# Designing a minibinder against a DUF7344 domain-containing protein

The target was a DUF7344 domain-containing protein from Halobacteria.

Target sequence: MTVLDQAHGIPIDPDDAFHVMSNSRRRQVLLSLSQSEEPQTASELAREIAAIENLVAPSEVTGEQRTTVYVALIQSHLEMMDDLGVVDYDERGKRVEATEATKPVANHIREITSACYDPEGSE

Starting binder: SNPFYEMGRRLVERLVARYPGFVPESILESLEELLEEVEAAEEEEEQREVFDRVVDVVYGAFFLARLRRARAEAQ

Structure prediction before any mutation:
Amino acid sequence: MTVLDQAHGIPIDPDDAFHVMSNSRRRQVLLSLSQSEEPQTASELAREIAAIENLVAPSEVTGEQRTTVYVALIQSHLEMMDDLGVVDYDERGKRVEATEATKPVANHIREITSACYDPEGSE
Amino acid sequence: SNPFYEMGRRLVERLVARYPGFVPESILESLEELLEEVEAAEEEEEQREVFDRVVDVVYGAFFLARLRRARAEAQ
């Protein structure tokens, strides 16, 4: 039994695993793709992430707020995530699709959220 | 007391309890430093910003520790 079983056969180096998960924008990309069965653009993902970060509806996201996230996605996060196989990023079209690893990793994010924030009872 | 510090402390406690021995000491040291920054921050917005960094590291540490444990059990 190897760590490959955790990612449905996709190798994940432990340092890469830490890196992937230790950024809120990368986590949200995985969560969004796991909920959708269709490709999403980097621009659509940037708006959704900006809405969350700024606590506004997606329709209220300013161009500056979206561009800040968009630049980070296309210059850093999406290529890294593609290299690790957790998403499929088409750099030319700026489109992102789920891979076989996307849902399992997103489910793990949800499990961590539950472990971190579930009530333990008293207080 | 500082609610962000208390929340961050609880997150670290849950991490260590879930994966005893599998979280690298360097990561635990980084978390302690971040918690000290949360505790020292004067403004609530600053406390929240540093706490968000604690959360990011905790998510990475959970995932890393899970893989390290799975690797150890496979050997």
């Amino acid at each position: 039994m190897t760590v490959l079983d955790q990612a449905h056969g996709i190798p994940i180096d432990p340092d890469d695993a830490f890196h992937v998960m230790s950024n809120s924008r990368r986590r949200q990309v995985l969560l969004s793709l796991s909920q959708s069965e269709e490709p999403q653009t980097a621009s659509e993902l940037a708006r959704e992430i900006a809405a969350i970060e700024n606590l506004v509806a997606p329709s209220e996201v300013t161009g500056e707020q979206r561009t800040t996230v968009y630049v980070a996605l296309i210059q850093s996060h999406l290529e890294m995530m593609d290299d690790l196989g957790v998403v499929d990023y088409d750099e030319r079209g700026k489109r992102v699709e789920a891979t076989e690893a996307t849902k399992p990793v997103a489910n793990h994010i949800r499990e961590i959220t539950s472990a971190c924030y579930d009530p333990e009872g008293s207080e | 007391s500082n609610p962000f510090y208390e929340m961050g402390r609880r997150l670290v406690e849950r991490l260590v309890a879930r994966y005893p021995g599998f979280v690298p000491e360097s990561i635990l040291e980084s978390l302690e430093e971040l918690l000290e920054e949360v505790e020292a921050a004067e403004e609530e917005e600053e406390q929240r910003e540093v706490f968000d960094r604690v959360v990011d590291v905790v998510y990475g540490a959970f995932f890393l520790a899970r893989l390290r444990r799975a690797r150890a059990e496979a050997q």

Every structure and binding outcome described here came from computational prediction, and none was measured.

## Helix 3 and its neighbours

Round 1 tried p.Arg14Lys/p.Phe62Leu, after which the predicted affinity was far lower than for the starting design, the first incumbent. Binder Arg14, on helix 1, had hydrogen-bonded to the backbone of target Ala115, Cys116 and Asp118, a stretch that lysine only grazed. On helix 3, binder Phe62 had covered target Ile112, Ala115 and Cys116, whereas leucine reached just Ile112. Binder Asp56 also lost its hold on target Asn23 and Ser24. Neither change could be blamed alone.

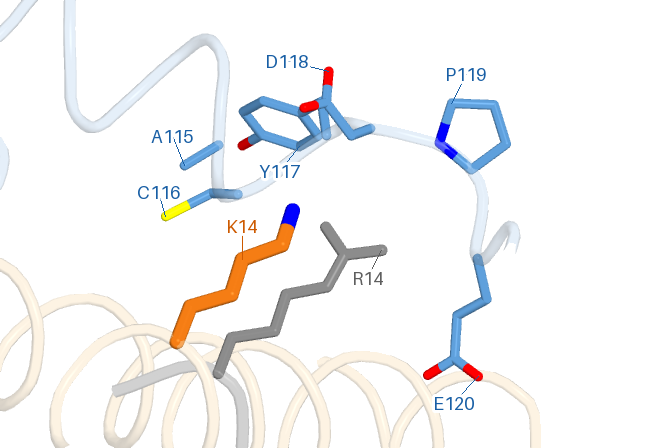
The site of p.Arg14Lys beside target Ala115 to Glu120, with the old side chain in gray, the new one in orange and target residues in blue. Only one of the repeated predictions is pictured each time, with dashes for its possible hydrogen bonds; the description keeps to bonds found in a majority of the models.

With p.Ile27Met/p.Phe62Ile in round 2, modelled binding came out far weaker than for the incumbent. Binder Ile27, on helix 2, had rested against target Phe18, so the pair altered two separate hydrophobic patches at once. The variant could not be placed reliably on the target, leaving its new contacts unknown.

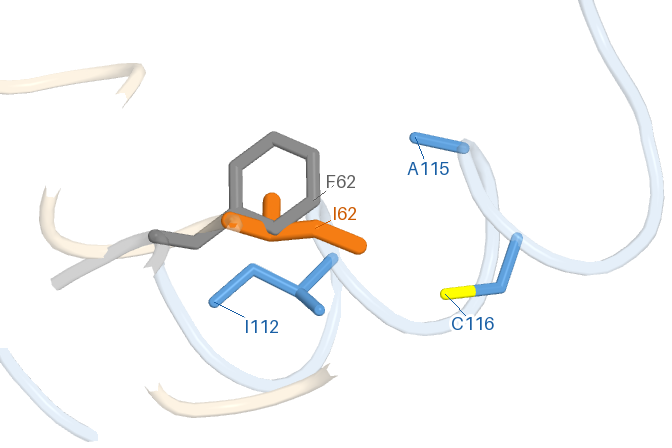
The p.Phe62Ile change with target Ile112, Ala115 and Cys116.

In terms of binding, round 3's p.Leu64Pro/p.Leu67Gly was predicted to make the binder far inferior to the incumbent. Binder Leu64 had lain against target Pro14 and Phe18, while binder Leu67 had skimmed target Ile12 and Ala17. No trustworthy complex emerged. Proline interrupts helical hydrogen bonding and glycine loosens the backbone, so helix 3 itself may have suffered.

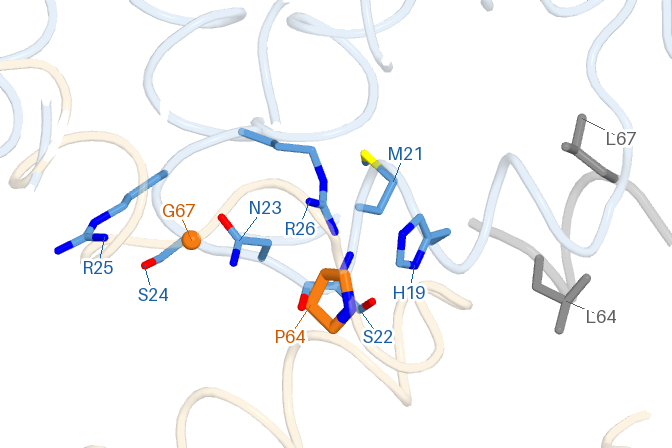
The p.Leu64Pro/p.Leu67Gly variant laid onto the earlier design's pose, with target His19 and Met21 to Arg26.

After p.Phe63Val/p.Ala74Leu in round 4, the computed affinity was about the same, and the incumbent stayed. Valine kept binder Phe63's contacts with target Ala17 and Met21 but fell short of Val105 and His108. Binder Leu74 settled against target Thr2, which alanine had hardly reached, and binder Leu67 picked up target Pro14. Either the ring was dispensable or gains elsewhere offset its loss.

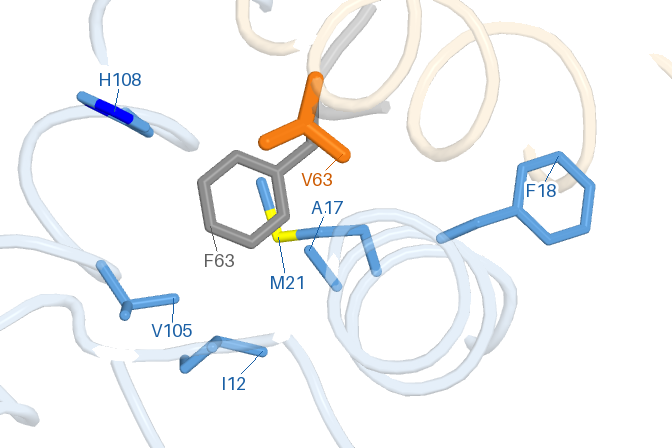
The p.Phe63Val change among target Ala17, Met21, Val105 and His108.

With p.Ile27Met/p.Asp56Gln in round 5, predicted binding came out much weaker than for the incumbent, and the binder's position was uncertain. Binder Asp56 had sat against target Ser22 and Asn23, hydrogen-bonded to the Ser24 backbone and formed a salt bridge with Arg27. Neutral glutamine could not supply that charge pairing, a plausible cost, although the methionine may also have contributed.

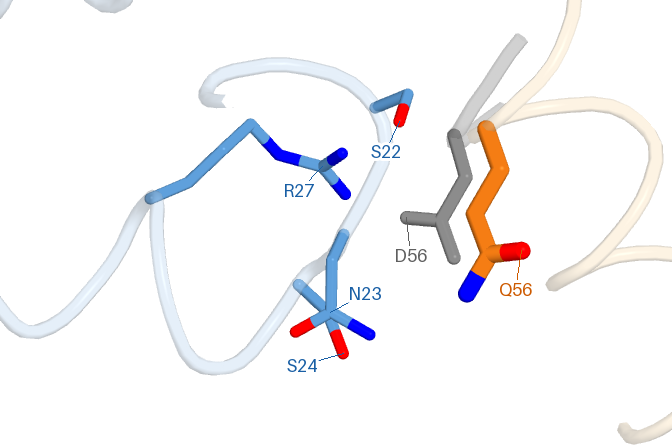
The p.Asp56Gln change with target Ser22, Asn23, Ser24 and Arg27.

Round 6 brought p.Gly60His/p.Ala61Ser, which was expected to make the binder far inferior to the incumbent. Binder Gly60 had lightly touched target Phe18, Met21 and Ser22, and binder Ala61 had brushed the same Phe18. With no dependable model of the new complex, I could only infer that histidine was too bulky where the helix passed close to the target.

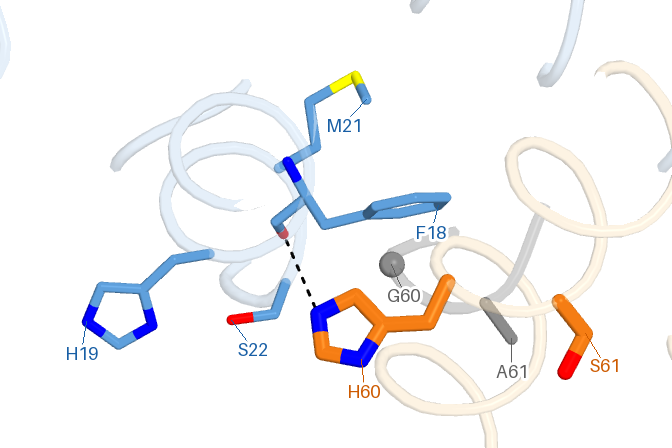
The p.Gly60His/p.Ala61Ser pair facing target Phe18, His19, Met21 and Ser22.

After p.Tyr59Glu alone in round 7, the predicted affinity was far lower. Binder Tyr59 had packed against target Arg27, Ile112 and Thr113 and hydrogen-bonded to Thr113. Glutamate stayed beside target Arg27 and found a hydrogen bond to Tyr117, but gave up Ile112 and Thr113. A negative charge near the arginine apparently could not replace a ring that combined nonpolar packing with a well-placed hydroxyl.

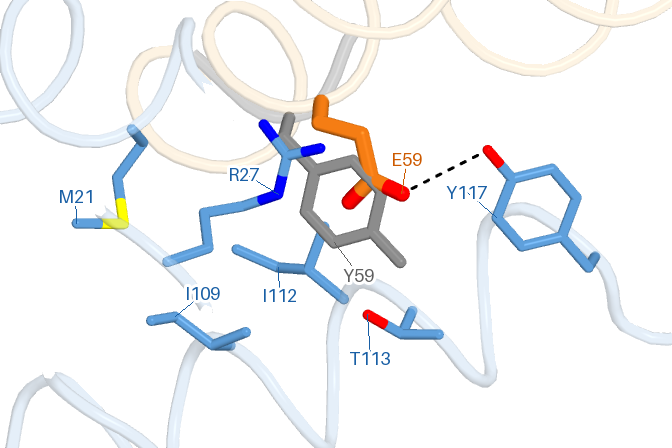
The p.Tyr59Glu change with target Arg27, Ile112, Thr113 and Tyr117.

## Helix 1 and the patch around target Pro14

With p.Arg14Val/p.Arg68Lys in round 8, modelled binding came out stronger, and this variant replaced the starting design as the incumbent. Binder Val14 surrendered arginine's hydrogen bonds to the target backbone and only grazed target Ala115, so those bonds were apparently not essential. Binder Lys68 leaned on target Pro14, which arginine had scarcely met, and binder Leu67 joined it there. Better coverage of the nonpolar proline ring may have helped, but neither change was tested alone.

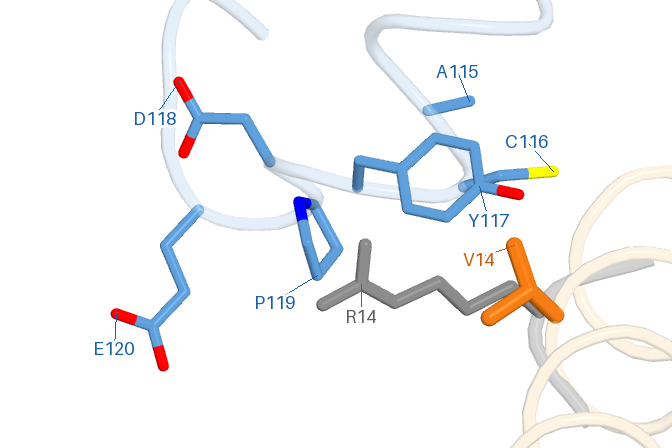
The p.Arg14Val change beside target Ala115 to Glu120.

For binding the target, round 9's p.Tyr59Gln/p.Leu64Ile was predicted to leave the binder far inferior to the new incumbent. No reliable placement showed what became of binder Tyr59's bond to target Thr113, or of binder Leu64's packing against target Pro14 and Phe18. Round 7 made the lost tyrosine the likelier cause, though the β-branched isoleucine could have added to the cost.

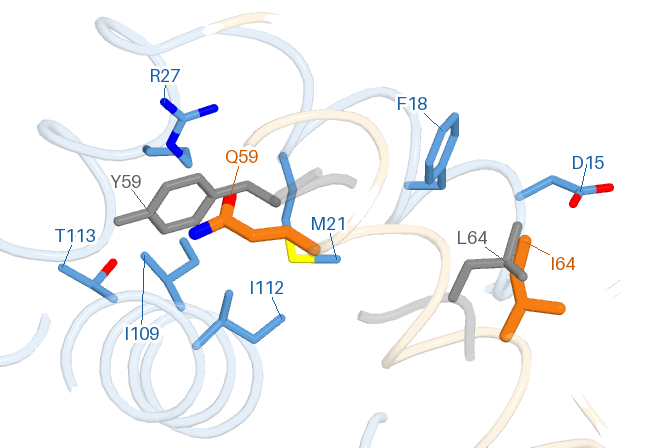
The p.Tyr59Gln/p.Leu64Ile pair with target Phe18, Arg27, Ile112 and Thr113.

After p.Leu64Met/p.Arg71Glu in round 10, the computed affinity was higher, and both changes were carried forward. Binder Met64 retained leucine's contacts with target Pro14 and Phe18 and extended to Asp15. Binder Arg71 had rested on target Val3, whereas glutamate lay against target Pro14. Methionine's longer, flexible chain may have followed this surface better, but the gain belonged to the pair.

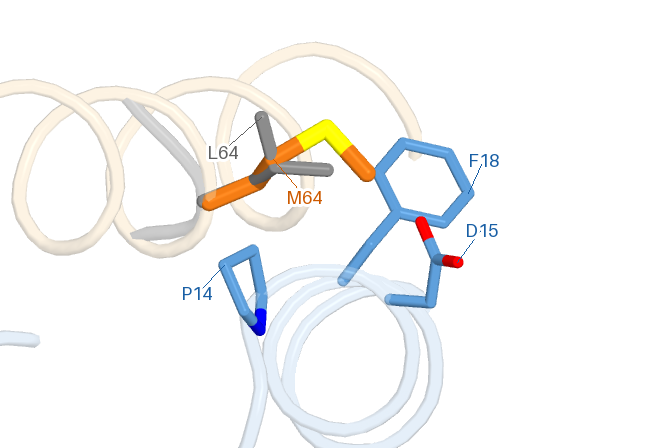
The p.Leu64Met change over target Pro14, Asp15 and Phe18.

With p.Leu11Met in round 11, predicted binding came out stronger, making this the incumbent. Methionine touched the same target residues as leucine, Cys116 and Tyr117, while neighbouring binder Arg10 gained a hydrogen bond to the backbone of target Cys116. As the only change, it earned the credit, perhaps because an unbranched side chain let helix 1 settle more comfortably.

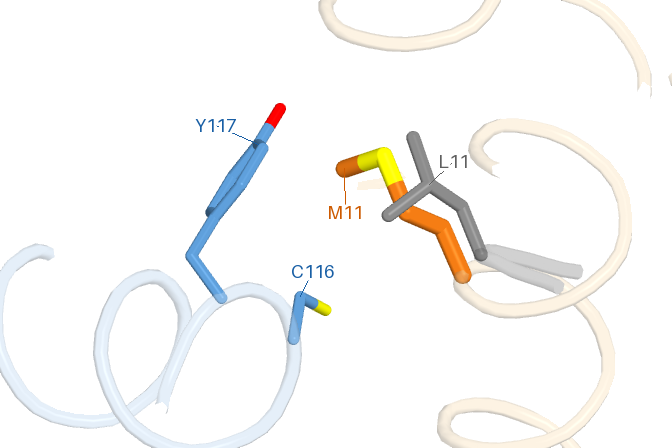
The p.Leu11Met change against target Cys116 and Tyr117.

## The middle and end of helix 3

Round 12 tested p.Tyr59His/p.Ala61Ile, which made the binder far inferior to the incumbent in modelled binding. Histidine preserved tyrosine's hydrogen bond to target Thr113 and its packing with Arg27 and Ile112, but missed Ile109. Binder Ile61 pressed against target Phe18, while binder Ile27 lost that contact, and binder Arg10 and Val14 let go of target Cys116. The smaller ring, crowding by isoleucine, or both may have shifted the binder.

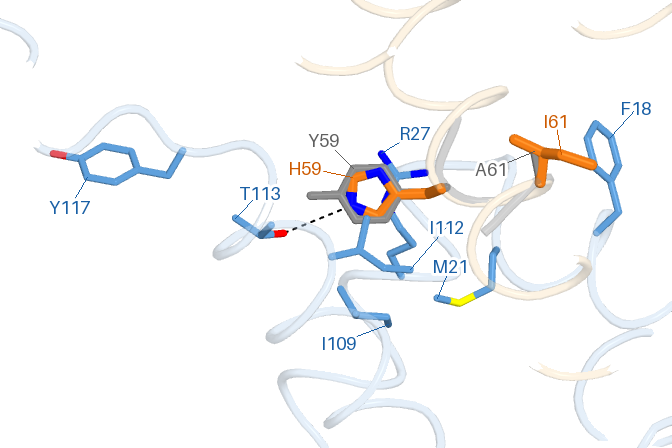
The p.Tyr59His/p.Ala61Ile pair with target Phe18, Arg27, Ile109, Ile112 and Thr113.

After p.Asp56Tyr in round 13, the predicted affinity was far lower, and no convincing bound arrangement was found. This time the position was changed alone. Aspartate's short, charged side chain had engaged both target Arg27 and the Ser24 backbone, and a large neutral ring probably suited neither the space nor the charge.

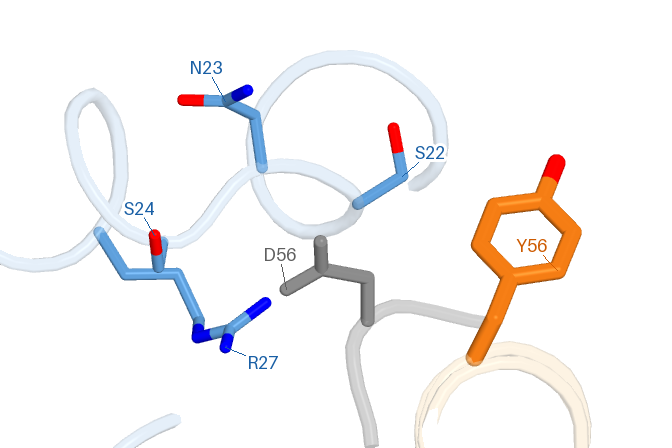
The p.Asp56Tyr change beside target Ser22, Asn23, Ser24 and Arg27.

With p.Phe62Leu/p.Ala70Met in round 14, computed binding came out weaker than for the incumbent. Leucine held target Ile112 but lost Cys116, and binder position 70 traded target Thr2 for His8. As in round 1, binder Asp56 slipped from target Asn23 and Ser24. The recurrence suggested that binder Phe62 helped seat the helix, although it was never changed alone.

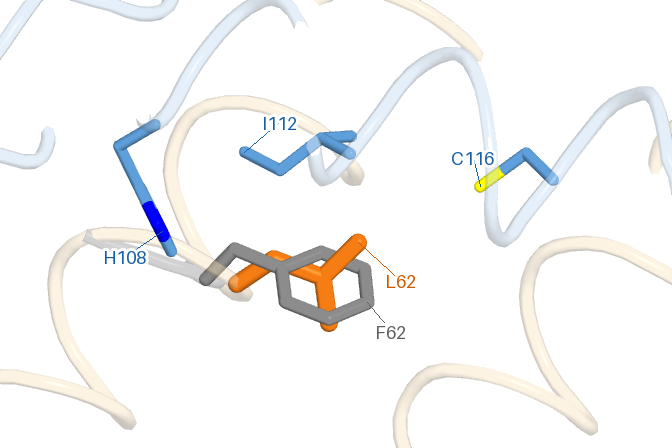
The p.Phe62Leu change with target His108, Ile112 and Cys116.

In terms of binding, round 15's p.Glu71Asp was predicted to put the binder on par with the incumbent, which was retained. Aspartate kept the charge but hardly reached target Pro14, where glutamate had packed. That particular contact therefore seemed to contribute little.

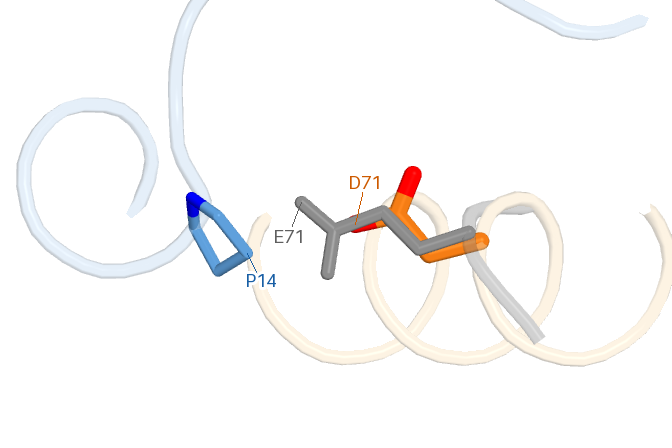
The p.Glu71Asp change near target Pro14.

After p.Tyr59Trp/p.Glu71Leu in round 16, the modelled affinity was far lower. Tryptophan covered target Arg27, Ile109, Ile112 and Thr113 but lacked tyrosine's hydrogen bond to Thr113, and binder Asp56 lost touch with target Asn23. Leucine, like glutamate, rested on target Pro14. Its share of the loss was unknown, but aromatic packing alone seemed insufficient at binder position 59.

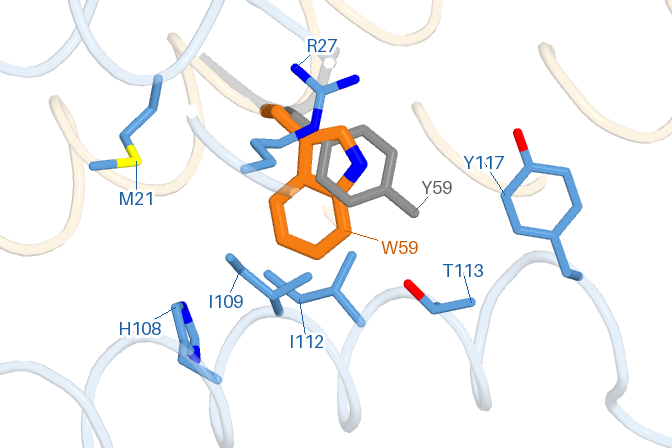
The p.Tyr59Trp change among target Arg27, Ile109, Ile112 and Thr113.

## The interface rim and binder positions 63 and 64

With p.Tyr19Leu in round 17, predicted binding came out about equal to the incumbent's, and the change was not kept. Binder Tyr19, in a loop, had only brushed target His108, and leucine made no lasting contact. Some packing disappeared elsewhere, including binder Tyr59 on target Ile109 and binder Met64 on target Asp15, suggesting that neither contact was decisive.

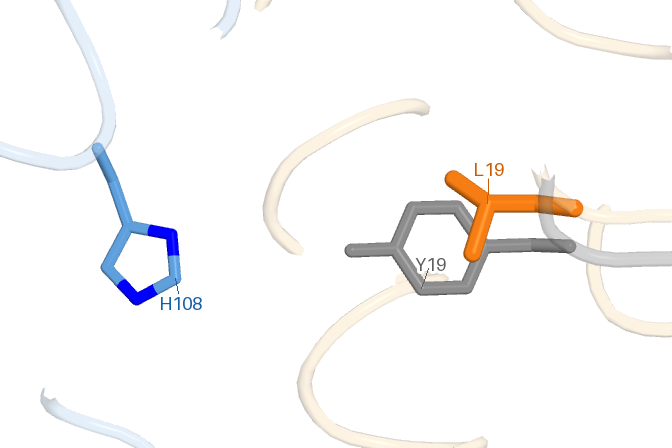
The p.Tyr19Leu change near target His108.

Round 18's p.Arg10Leu/p.Phe63Trp was expected to leave the binder on par with the incumbent, which again stayed. Binder Leu10 lost arginine's hydrogen bond to target Cys116. Tryptophan kept phenylalanine's contacts with target Ala17, Val20, Met21, Val105 and His108 and added Ile12, which binder Leu67 relinquished. Together with round 4, this pointed to a site tolerant of different hydrophobic sizes.

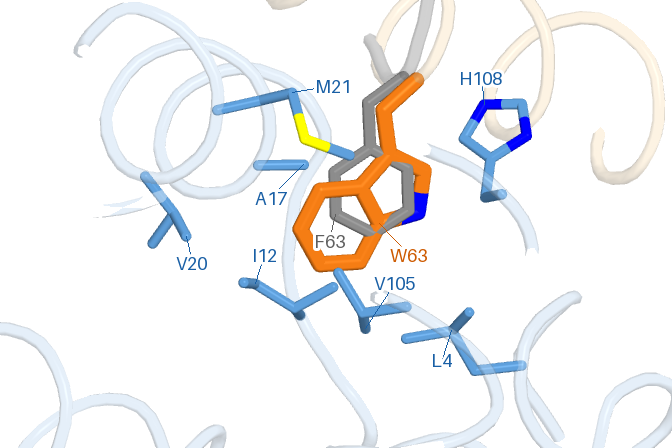
The p.Phe63Trp change among target Ile12, Ala17, Val20, Met21, Val105 and His108.

After p.Met7Ile/p.Met64Glu in round 19, the computed affinity was lower than the incumbent's. Binder Ile7 met target Tyr117 as methionine had. Binder Glu64 still lay against target Pro14 and Phe18, but brought a negative charge close to target Asp15. Repulsion was the most plausible explanation, though the pair was not separated.

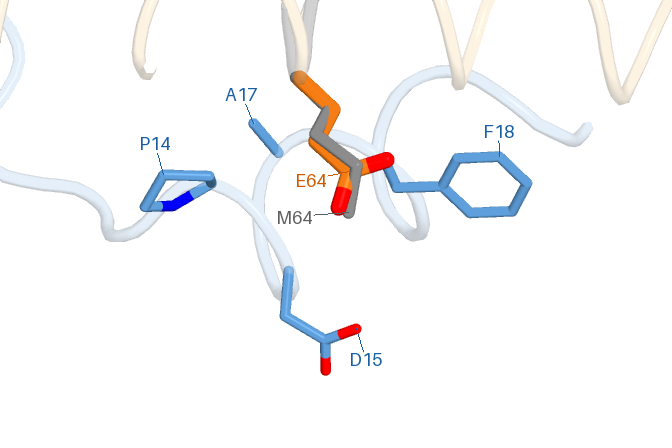
The p.Met64Glu change with target Pro14, Asp15, Ala17 and Phe18.

## The whole interface

The best design was the incumbent from round 11, carrying p.Leu11Met/p.Arg14Val/p.Leu64Met/p.Arg68Lys/p.Arg71Glu. It was predicted to bind far better than the start, with a confidently modelled interface.

Final binder: SNPFYEMGRRMVEVLVARYPGFVPESILESLEELLEEVEAAEEEEEQREVFDRVVDVVYGAFFMARLKRAEAEAQ

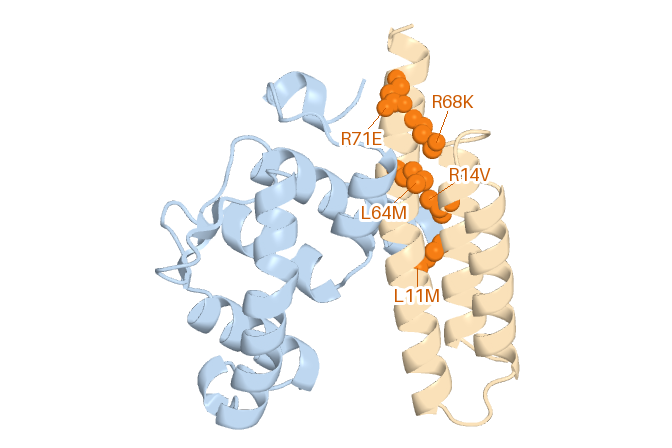
The final complex, with the target in pale blue, the binder in pale orange and side chains that differ from the start as orange spheres.

The predictions favored an interface carried by binder helix 3. They called for a short acidic residue, Asp56, facing target Arg27 and the Ser24 backbone, and for binder Tyr59 to pack against target Ile112 while hydrogen-bonding to Thr113. Binder Phe62 appeared to need its ring to span target Ile112 and Cys116. Every variant that replaced one of these binder residues fared worse, whereas position 63 accepted smaller and larger hydrophobic side chains in paired changes.

Around that core, the predictions favored methionine at binder position 11, against target Cys116 and Tyr117. They also favored designs that covered target Pro14 with binder Met64, Leu67 and Lys68, while binder Ile27, Val57 and Met64 gave target Phe18 nonpolar partners. On the less certain evidence of paired changes, the things to avoid were bulk at binder positions 60 and 61, helix-breaking residues at 64 and 67, and a negative charge next to target Asp15.